What does a binder do with a methionine like M92? On this target it sits at the end of a helix, beside the loop residues S93 and L94, and offers a flexible, greasy side chain next to exposed backbone. The target is an anti-sigma factor antagonist from Candidatus Hydrogenedentes. Around M92 lie Y56, L88 and T91, with the positive charges of R87 and R90 close by.

Target sequence: MLNIERLESGDVTVLRIRGDINEEGVNALRLALMSCLQEGRHNVVLNLAGVAFVSYMGMGALVERLGQLQAAKGDMKLACLSVYIRRLLRTMSLSHVFDCHDTEAQAIQGYVKQAAA

The starting binder is a small helical protein. Its helix 2 faces target residues Y84 to T91 with one end and Y56 with the other, while its helix 3 runs from Y56 to M92 and S93.

Starting binder: MTLEEKIAAVLEEIRRKGYGENEDIAFLLTVLADTQAAIKRQEEKYLDIKRNSGDRGEVRAAREEFEQSKADGEALIERILENLRKRIAELDRQ

Computed backbone of the complex, before any changes:
């Protein structure tokens, strides 16, 4: 079962995810990100500290929603990736597609630096 | 070539060249197997609904869901194969 906690930090929306992003859980993630898009919250951080596994459906959802956020002049930054997820992105040639950070705070700070420029 | 033929060709090449012990190849092979298993689980879910439901709307919705899930899974498999071929080519140059 996928659990998603949503928090706001200024212009940034943080989604803290716990559980596997698999066929059972992926629709909750899709809906949470759709809500951000619909509300005009286009600066998103996904905290993946509680995520050990991402299925093919999960990967598709992440790429799809990233594209939508970027089209809306925002982004989807990833934080706290496990070794498994880091290897998945690297071996799938997706490491450069997502803006990945070691911590949630660093990912939030990435948006603050953009706004100050 | 069909997707099944592409998978078989890449797997045979890895076996023949003895590259299955490479960490990235081994990892991508597990992702491939997990994806194939997940597609099969989605098919079984659809077939169970088709077999047991008297509601034609429910069966149609399940079929559409399965077909989309299969298409998404097959697209990921194509990317996995592309990256397996890339790793094979890197190893061939050693």
């Amino acid at each position: 079962m996928l659990n998603i906690e949503r928090l706001e930090s200024g212009d940034v929306t943080v989604l803290r995810i716990r559980g596997d992003i698999n066929e059972e859980g992926v629709n909750a993630l899709r809906l949470a990100l759709m809500s951000c898009l619909q509300e005009g919250r286009h600066n998103v951080v996904l905290n993946l500290a509680g995520v050990a596994f991402v299925s093919y459906m999960g990967m598709g959802a992440l790429v799809e929603r990233l594209g939508q956020l970027q089209a809306a002049k925002g982004d989807m930054k990833l934080a706290c990736l496990s070794v498994y997820i880091r290897r998945l992105l690297r071996t799938m040639s997706l490491s450069h597609v997502f803006d990945c950070h070691d911590t949630e705070a660093q990912a939030i700070q990435g948006y603050v630096k953009q706004a100050a420029a | 070539m069909t997707l099944e033929e592409k998978i078989a060709a890449v797997l045979e090449e890895i076996r023949r060249k003895g590259y299955g012990e490479n960490e990235d190849i081994a990892f991508l092979l597990t992702v491939l197997a997990d994806t194939q298993a997940a597609i099969k689980r989605q098919e079984e879910k659809y077939l169970d609904i088709k077999r047991n439901s008297g509601d034609r709307g429910e069966v149609r919705a399940a079929r559409e869901e399965f077909e989309q899930s299969k298409a998404d899974g097959e697209a990921l498999i194509e990317r996995i194969l592309e990256n397996l071929r890339k790793r094979i080519a890197e190893l061939d140059r050693q």

Every structure and every binding effect here is computed, not measured. Each round edits the parent, the best design so far; edits are carried forward only if predicted affinity rises.

What happens when F27Q and D72F go in together? In the parent, binder F27 on helix 2 packs against target Y84, R87, L88 and T91, while D72 on helix 3 only grazes Y56. Predicted affinity falls sharply, and the parent stays. The model finds no placement it trusts, so the new contacts are unknown. Swapping an aromatic ring for a polar amide probably costs greasy contact at 27, but the pair can't be split.

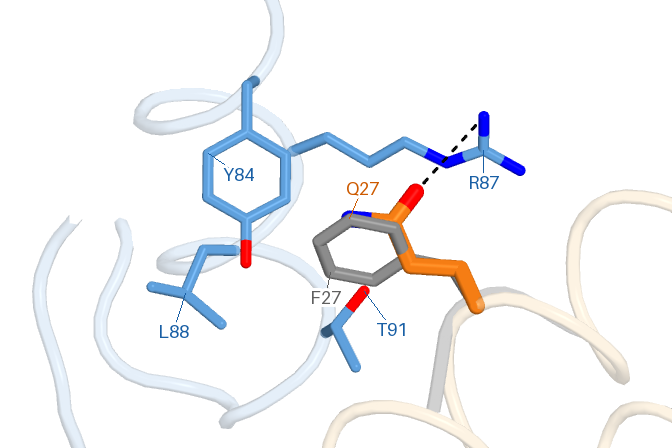
F27Q near target Y84, R87, L88 and T91, with the old side chain in gray, the new one in orange and the target's residues in blue. These views use one predicted model apiece and draw its polar contacts as dashes; only those that persist from model to model count as bonds in the text.

Can helix 3 take R79L plus N83K? R79's side chain hydrogen-bonds to the backbone of target M92 and also packs on that residue; N83 packs on M92 and hydrogen-bonds to S93. With both replaced, predicted affinity drops a long way and the parent is kept. No reliable pose comes back. Leucine can't form a side-chain hydrogen bond, which may be part of the loss, though the lysine's share is not separable here.

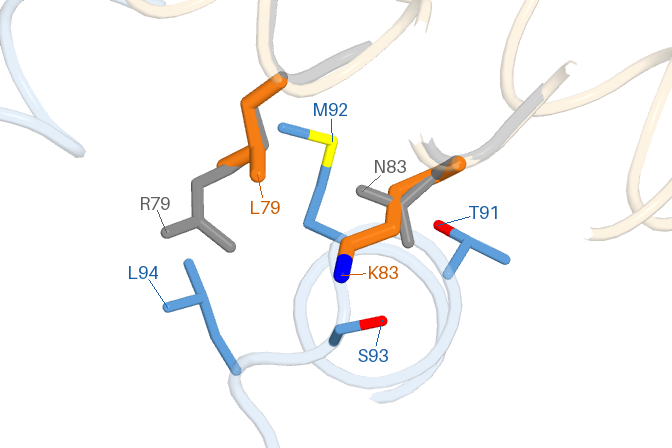
N83K and R79L laid onto the earlier design's pose, near target T91, M92, S93 and L94.

How does helix 2 respond to E23D with V31L? Binder E23 forms a salt bridge with target R87, and V31 packs on L88. Predicted affinity falls, plainly though not drastically, so the parent is unchanged. D23 now meets target R87 only through its own backbone, and L31 reaches M92 as well as L88. Elsewhere, binder R87 gains a hydrogen bond to the backbone of target R90, while I39 loses Y56. The shorter acid perhaps can't keep the salt bridge, but either edit could be to blame.

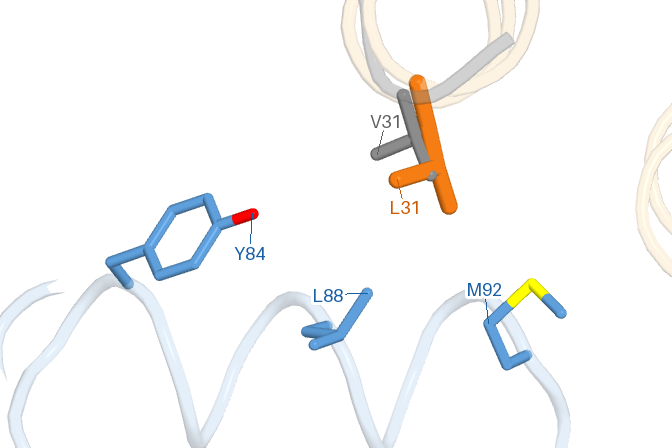
V31L near target Y84, L88 and M92.

And V31S, by itself? V31 is the helix 2 valine resting on target L88. The prediction is a steep fall in affinity, and the parent carries on. The modelled complex no longer settles into a dependable arrangement. Serine is smaller and polar, so it likely gives L88 much less greasy surface.

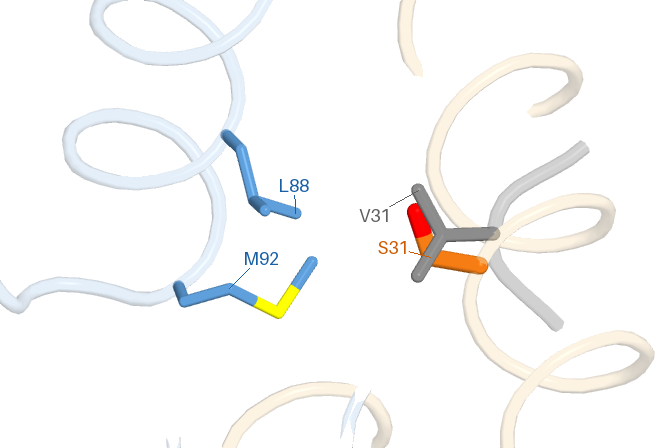
V31S near target L88 and M92.

What does R79W do to this parent? The arginine on helix 3 packs on target M92 and hydrogen-bonds to its backbone. Predicted affinity is much lower, and R79 remains. Where the tryptophan would sit is unclear. One possibility is that, in this setting, a bulky ring without arginine's charge doesn't make up for what arginine provides.

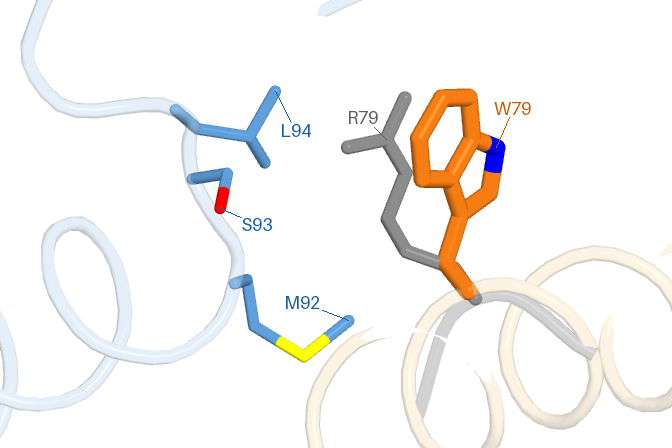
R79W laid onto the earlier design's pose, near target M92, S93 and L94.

Would F27H and K86Q suit the site? F27 packs on target Y84, R87, L88 and T91; K86, on helix 3, has only slight contact with S93. Predicted affinity neither rises nor falls to any real extent, and the parent is retained. The binder shifts its pose. H27 packs on T91 and hydrogen-bonds to its backbone, while Q86 holds no steady contact. V31 and D34 now pack on Y56, and A38 on M57, but the E23 and D24 salt bridges to target R87 and R90 vanish, as does D24's packing on T91. Histidine is aromatic yet polar, so new contacts may roughly offset the lost ones.

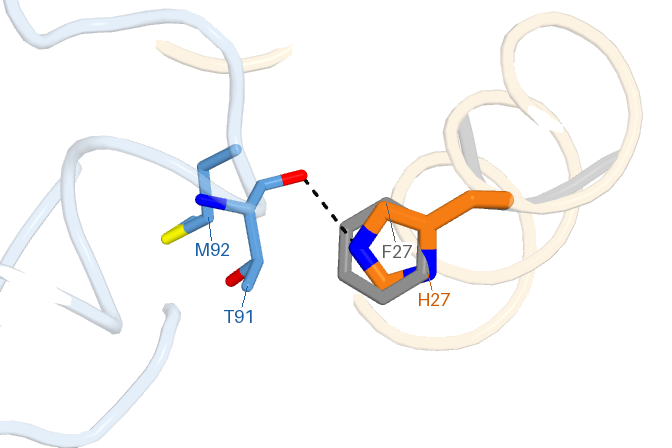
F27H near target T91 and M92, with the old binder laid onto the new pose.

What if N83K is joined by K86E? N83 packs on target M92 and hydrogen-bonds to S93, and K86 lies at the edge of S93. Predicted affinity falls heavily; neither edit is kept. The model offers no firm position for either new side chain. Trading a neutral amide for a long, charged chain at 83 may disturb the fit, yet the charge reversal at 86 could matter too.

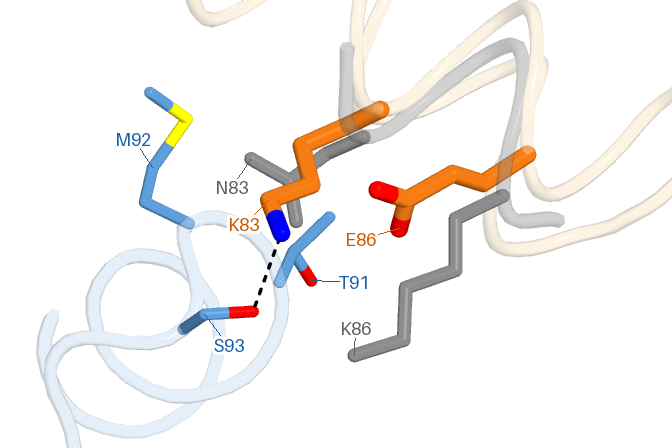
N83K and K86E near target T91, M92 and S93.

Does the greasy face of helix 3 tolerate L76I with I80F? L76 packs on target Y56 and M92, and I80 on M92 alone. Predicted affinity falls, by a plain margin rather than a huge one, and the parent holds. Neither new side chain has a trustworthy position. All four residues involved are hydrophobic, so a change of shape is a likelier cause than a change of polarity; which edit matters more can't be told.

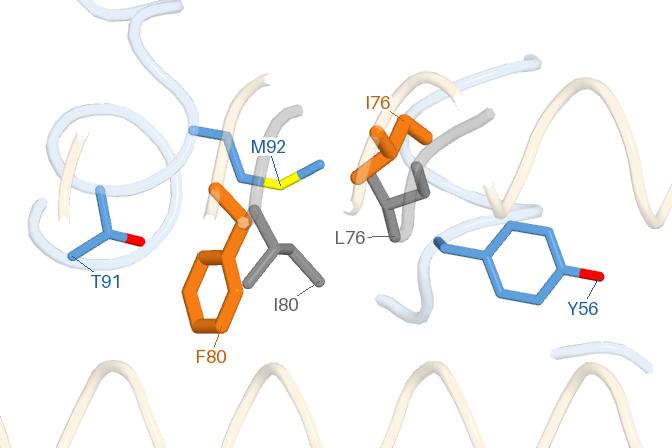
L76I and I80F near target Y56, T91 and M92.

What becomes of the N83 site with N83L alone? The asparagine both packs on target M92 and hydrogen-bonds to S93. Predicted affinity sinks far below the parent's, and N83 stays. No contact can be read with confidence. Leucine is close in size but has no polar group, so losing the hydrogen bond to S93 is a reasonable suspect.

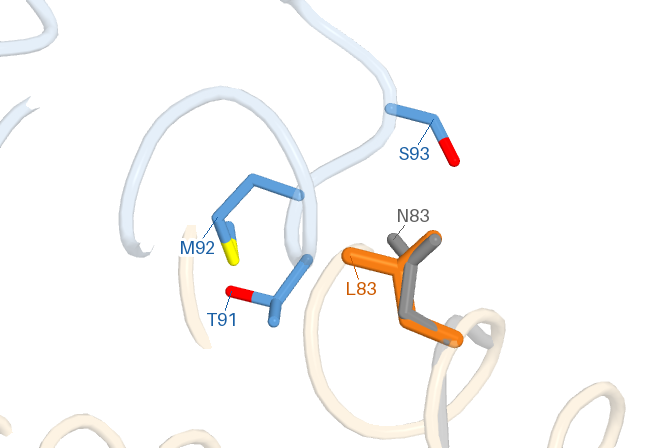
N83L laid onto the earlier design's pose, near target T91, M92 and S93.

How much rides on the side chain at 79, if R79A trims it away? Arginine there packs on target M92 and hydrogen-bonds to that residue's backbone. Predicted affinity falls by a large amount, so the edit is dropped. The pose loses its certainty as well. Alanine is too small to cover M92 as arginine does and can't offer a side-chain hydrogen bond, which probably accounts for the fall.

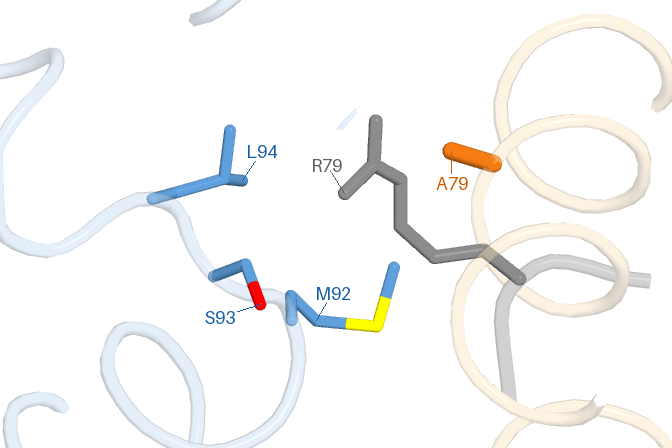
R79A near target M92, S93 and L94.

And N83K without any companion? The parent's N83 keeps its packing on target M92 and its hydrogen bond to S93. Predicted affinity again falls steeply, and the asparagine is retained. The computed complex is too uncertain to show where K83 goes. This round does isolate the lysine: it is enough for a large loss without R79L or K86E, perhaps because it is longer and charged.

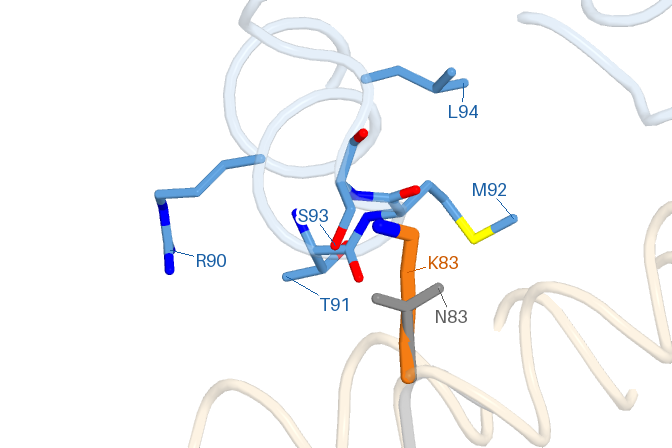
N83K laid onto the earlier design's pose, near target R90, T91, M92, S93 and L94.

What does K86F change at the rim? K86 makes only marginal contact with target S93. Predicted affinity falls markedly, and the lysine stays. No settled pose emerges for F86. The parent's contacts don't explain so large an effect; putting a big hydrophobic ring where a charged side chain stood is the only obvious difference.

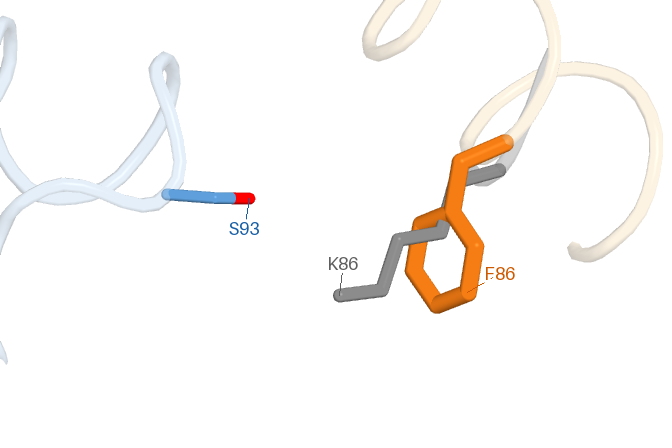
K86F near target S93.

Is one extra carbon acceptable in D24E? On helix 2, D24 makes a salt bridge with target R90 and packs on T91. Predicted affinity falls a great deal, and D24 is kept. The model can't place the glutamate reliably. Since the charge is the same, the added length is the likely problem: the spot seems to fit the shorter acid.

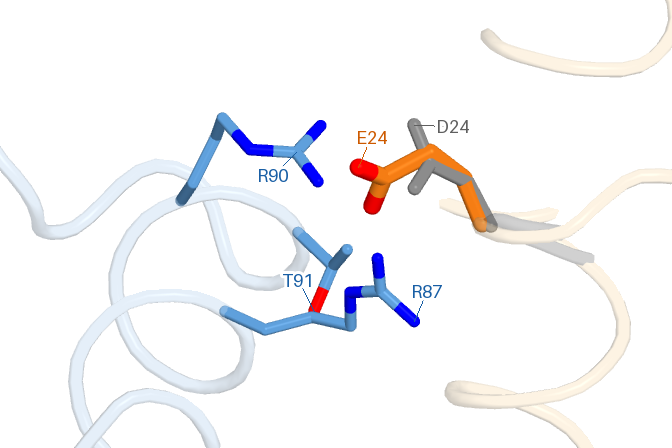
D24E laid onto the earlier design's pose, near target R87, R90 and T91.

What about a larger aromatic, F27W? Phenylalanine packs on target Y84, R87, L88 and T91. Predicted affinity drops severely, leaving F27 in the parent. The tryptophan has no well-defined place in the model. It is still aromatic, so its greater size may be what the space between these residues can't absorb.

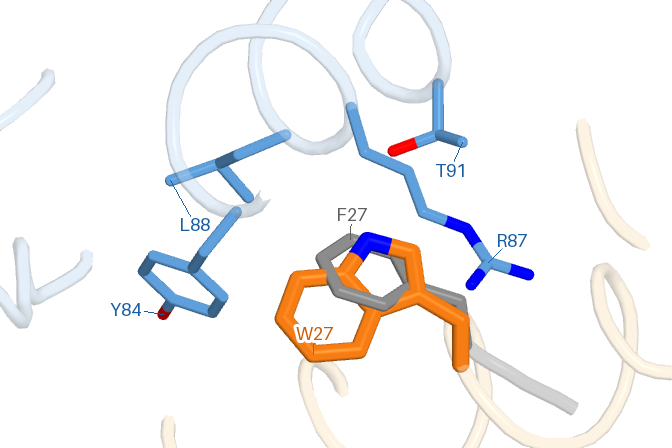
F27W near target Y84, R87, L88 and T91.

What do Q42E and S69R do near Y56? Q42, on helix 2, lies at the margin of target E23 and Y56. S69, on helix 3, hydrogen-bonds to Y56 through both its backbone and its side chain. Predicted affinity goes down by a wide margin, and the parent survives. There is no pose to rely on. Arginine is far larger than serine, and E42 would add a negative charge near the target's own E23; either could hurt, and the round doesn't separate them.

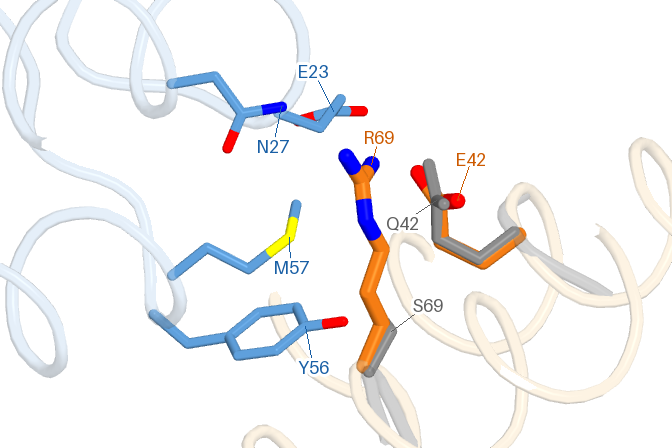
S69R and Q42E laid onto the earlier design's pose, near target E23, N27, Y56 and M57.

Can R41M and N83S be combined? Binder R41, on helix 2, forms a salt bridge with target E23, and N83 packs on M92 and hydrogen-bonds to S93. Predicted affinity falls far, and both originals remain. The placement is again ambiguous. Methionine has no charge to pair with target E23, and serine is smaller than asparagine, so both edits may contribute.

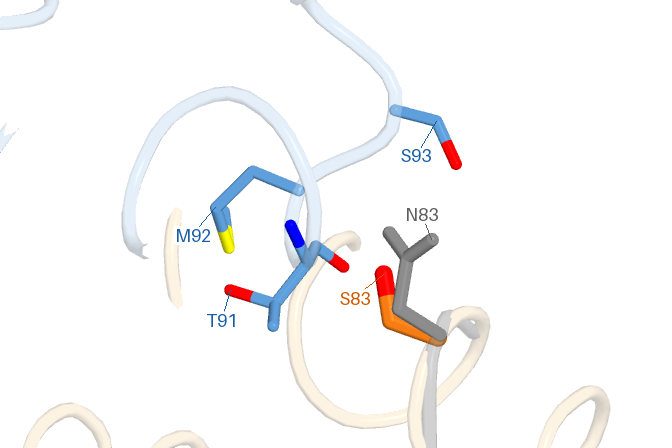
N83S laid onto the earlier design's pose, near target T91, M92 and S93.

What follows from R87F at the far end of helix 3? Binder R87 sits close to target R90, positive beside positive. Predicted affinity rises strongly, and R87F is carried forward into a new parent. F87 packs on target T91, and L28 on helix 2 now reaches M92 as well. Removing a like charge and adding a hydrophobic ring both plausibly help; this single edit does the two at once.

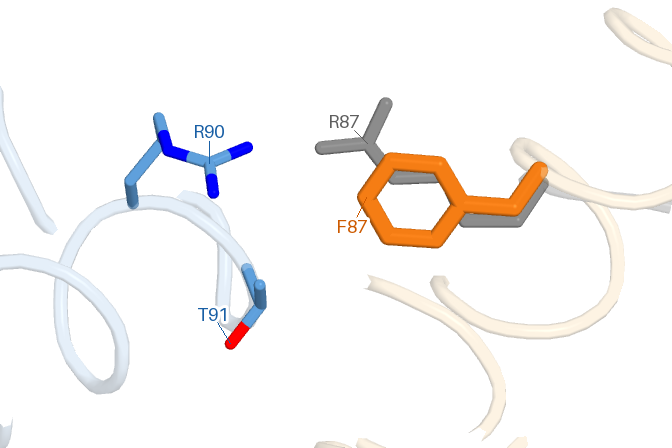
R87F near target R90 and T91.

Starting from the parent with F87, how do Q42L and N83Q fare? In this parent Q42 packs on target M57, while N83 packs on T91 and M92 and hydrogen-bonds to S93. Predicted affinity falls dramatically, so the parent keeps both residues. No convincing pose is found. Glutamine carries the same amide as asparagine on a longer chain, so length may matter at 83, but Q42L might equally be responsible.

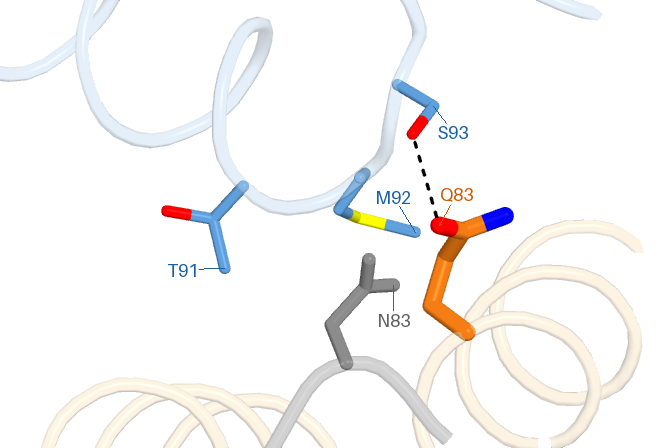
N83Q near target T91, M92 and S93.

And what do L76W and R79W do together, with F87 still in place? L76 packs on target Y56 and M92; R79 packs on M92 and L94 and hydrogen-bonds to the backbone of M92 and S93. Predicted affinity rises by a large step, and both edits are carried forward. W76 spreads over Y56, M59, M92 and L94, while W79 packs on M92 and keeps a side-chain hydrogen bond to its backbone. Binder E23 loses its packing on target R87. Broad aromatic surface over a greasy patch is a likely reason, though the credit belongs to the pair.

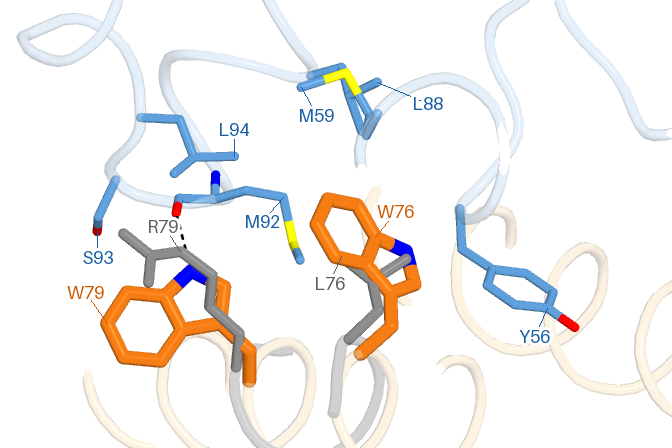
L76W and R79W near target Y56, M59, L88, M92, S93 and L94.

Which design stands as the best overall? It is the start plus R87F, L76W and R79W, with a predicted affinity far above the starting binder's and a confidently modelled interface.

Final binder: MTLEEKIAAVLEEIRRKGYGENEDIAFLLTVLADTQAAIKRQEEKYLDIKRNSGDRGEVRAAREEFEQSKADGEAWIEWILENLRKFIAELDRQ

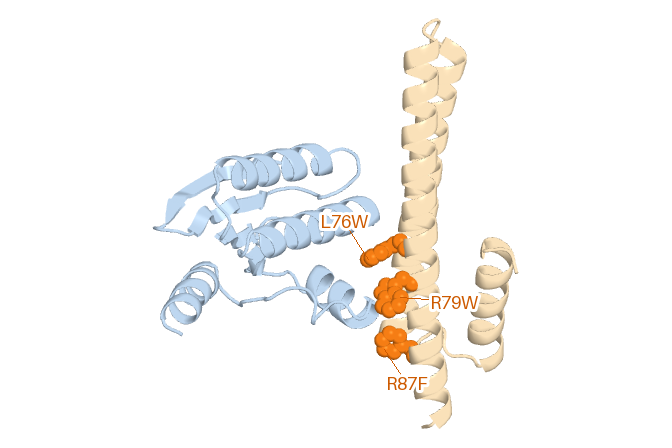
The whole final complex, with the target in pale blue, the binder in pale orange and the side chains that differ from the start as orange spheres.

So what does this target want from a binder? Around M92, the predictions favor broad aromatic surface from helix 3: tryptophan at 76 and 79, with I80 packing alongside. That advice covers the pair, in a binder that already has F87. R79W alone fared badly in the original parent, and whether F87 or W76 makes the difference is untested. At 87, the predictions favor phenylalanine over a positive charge facing target R90.

Position 83 favors asparagine, which packs on M92 and hydrogen-bonds to S93. Lysine and leucine each fail there alone in the predictions; serine and glutamine were tried only with other edits. On helix 2, position 27 favors phenylalanine against Y84, R87, L88 and T91. Tryptophan does much worse, and histidine, tested beside K86Q, merely breaks even. D24 suits R90 better than the longer glutamate, and V31 needs a greasy side chain for L88, since serine is costly.

Near Y56, the final model keeps small or modest side chains at T35, A38, I39 and S69, and R41 pairs with target E23. Support for S69 and R41 is weaker, because their replacements came only in combinations. What to avoid, on these predictions, is polar or undersized residues against the greasy patch, extra positive charge near R90, and a phenylalanine at 86, where even a residue with little contact proves sensitive.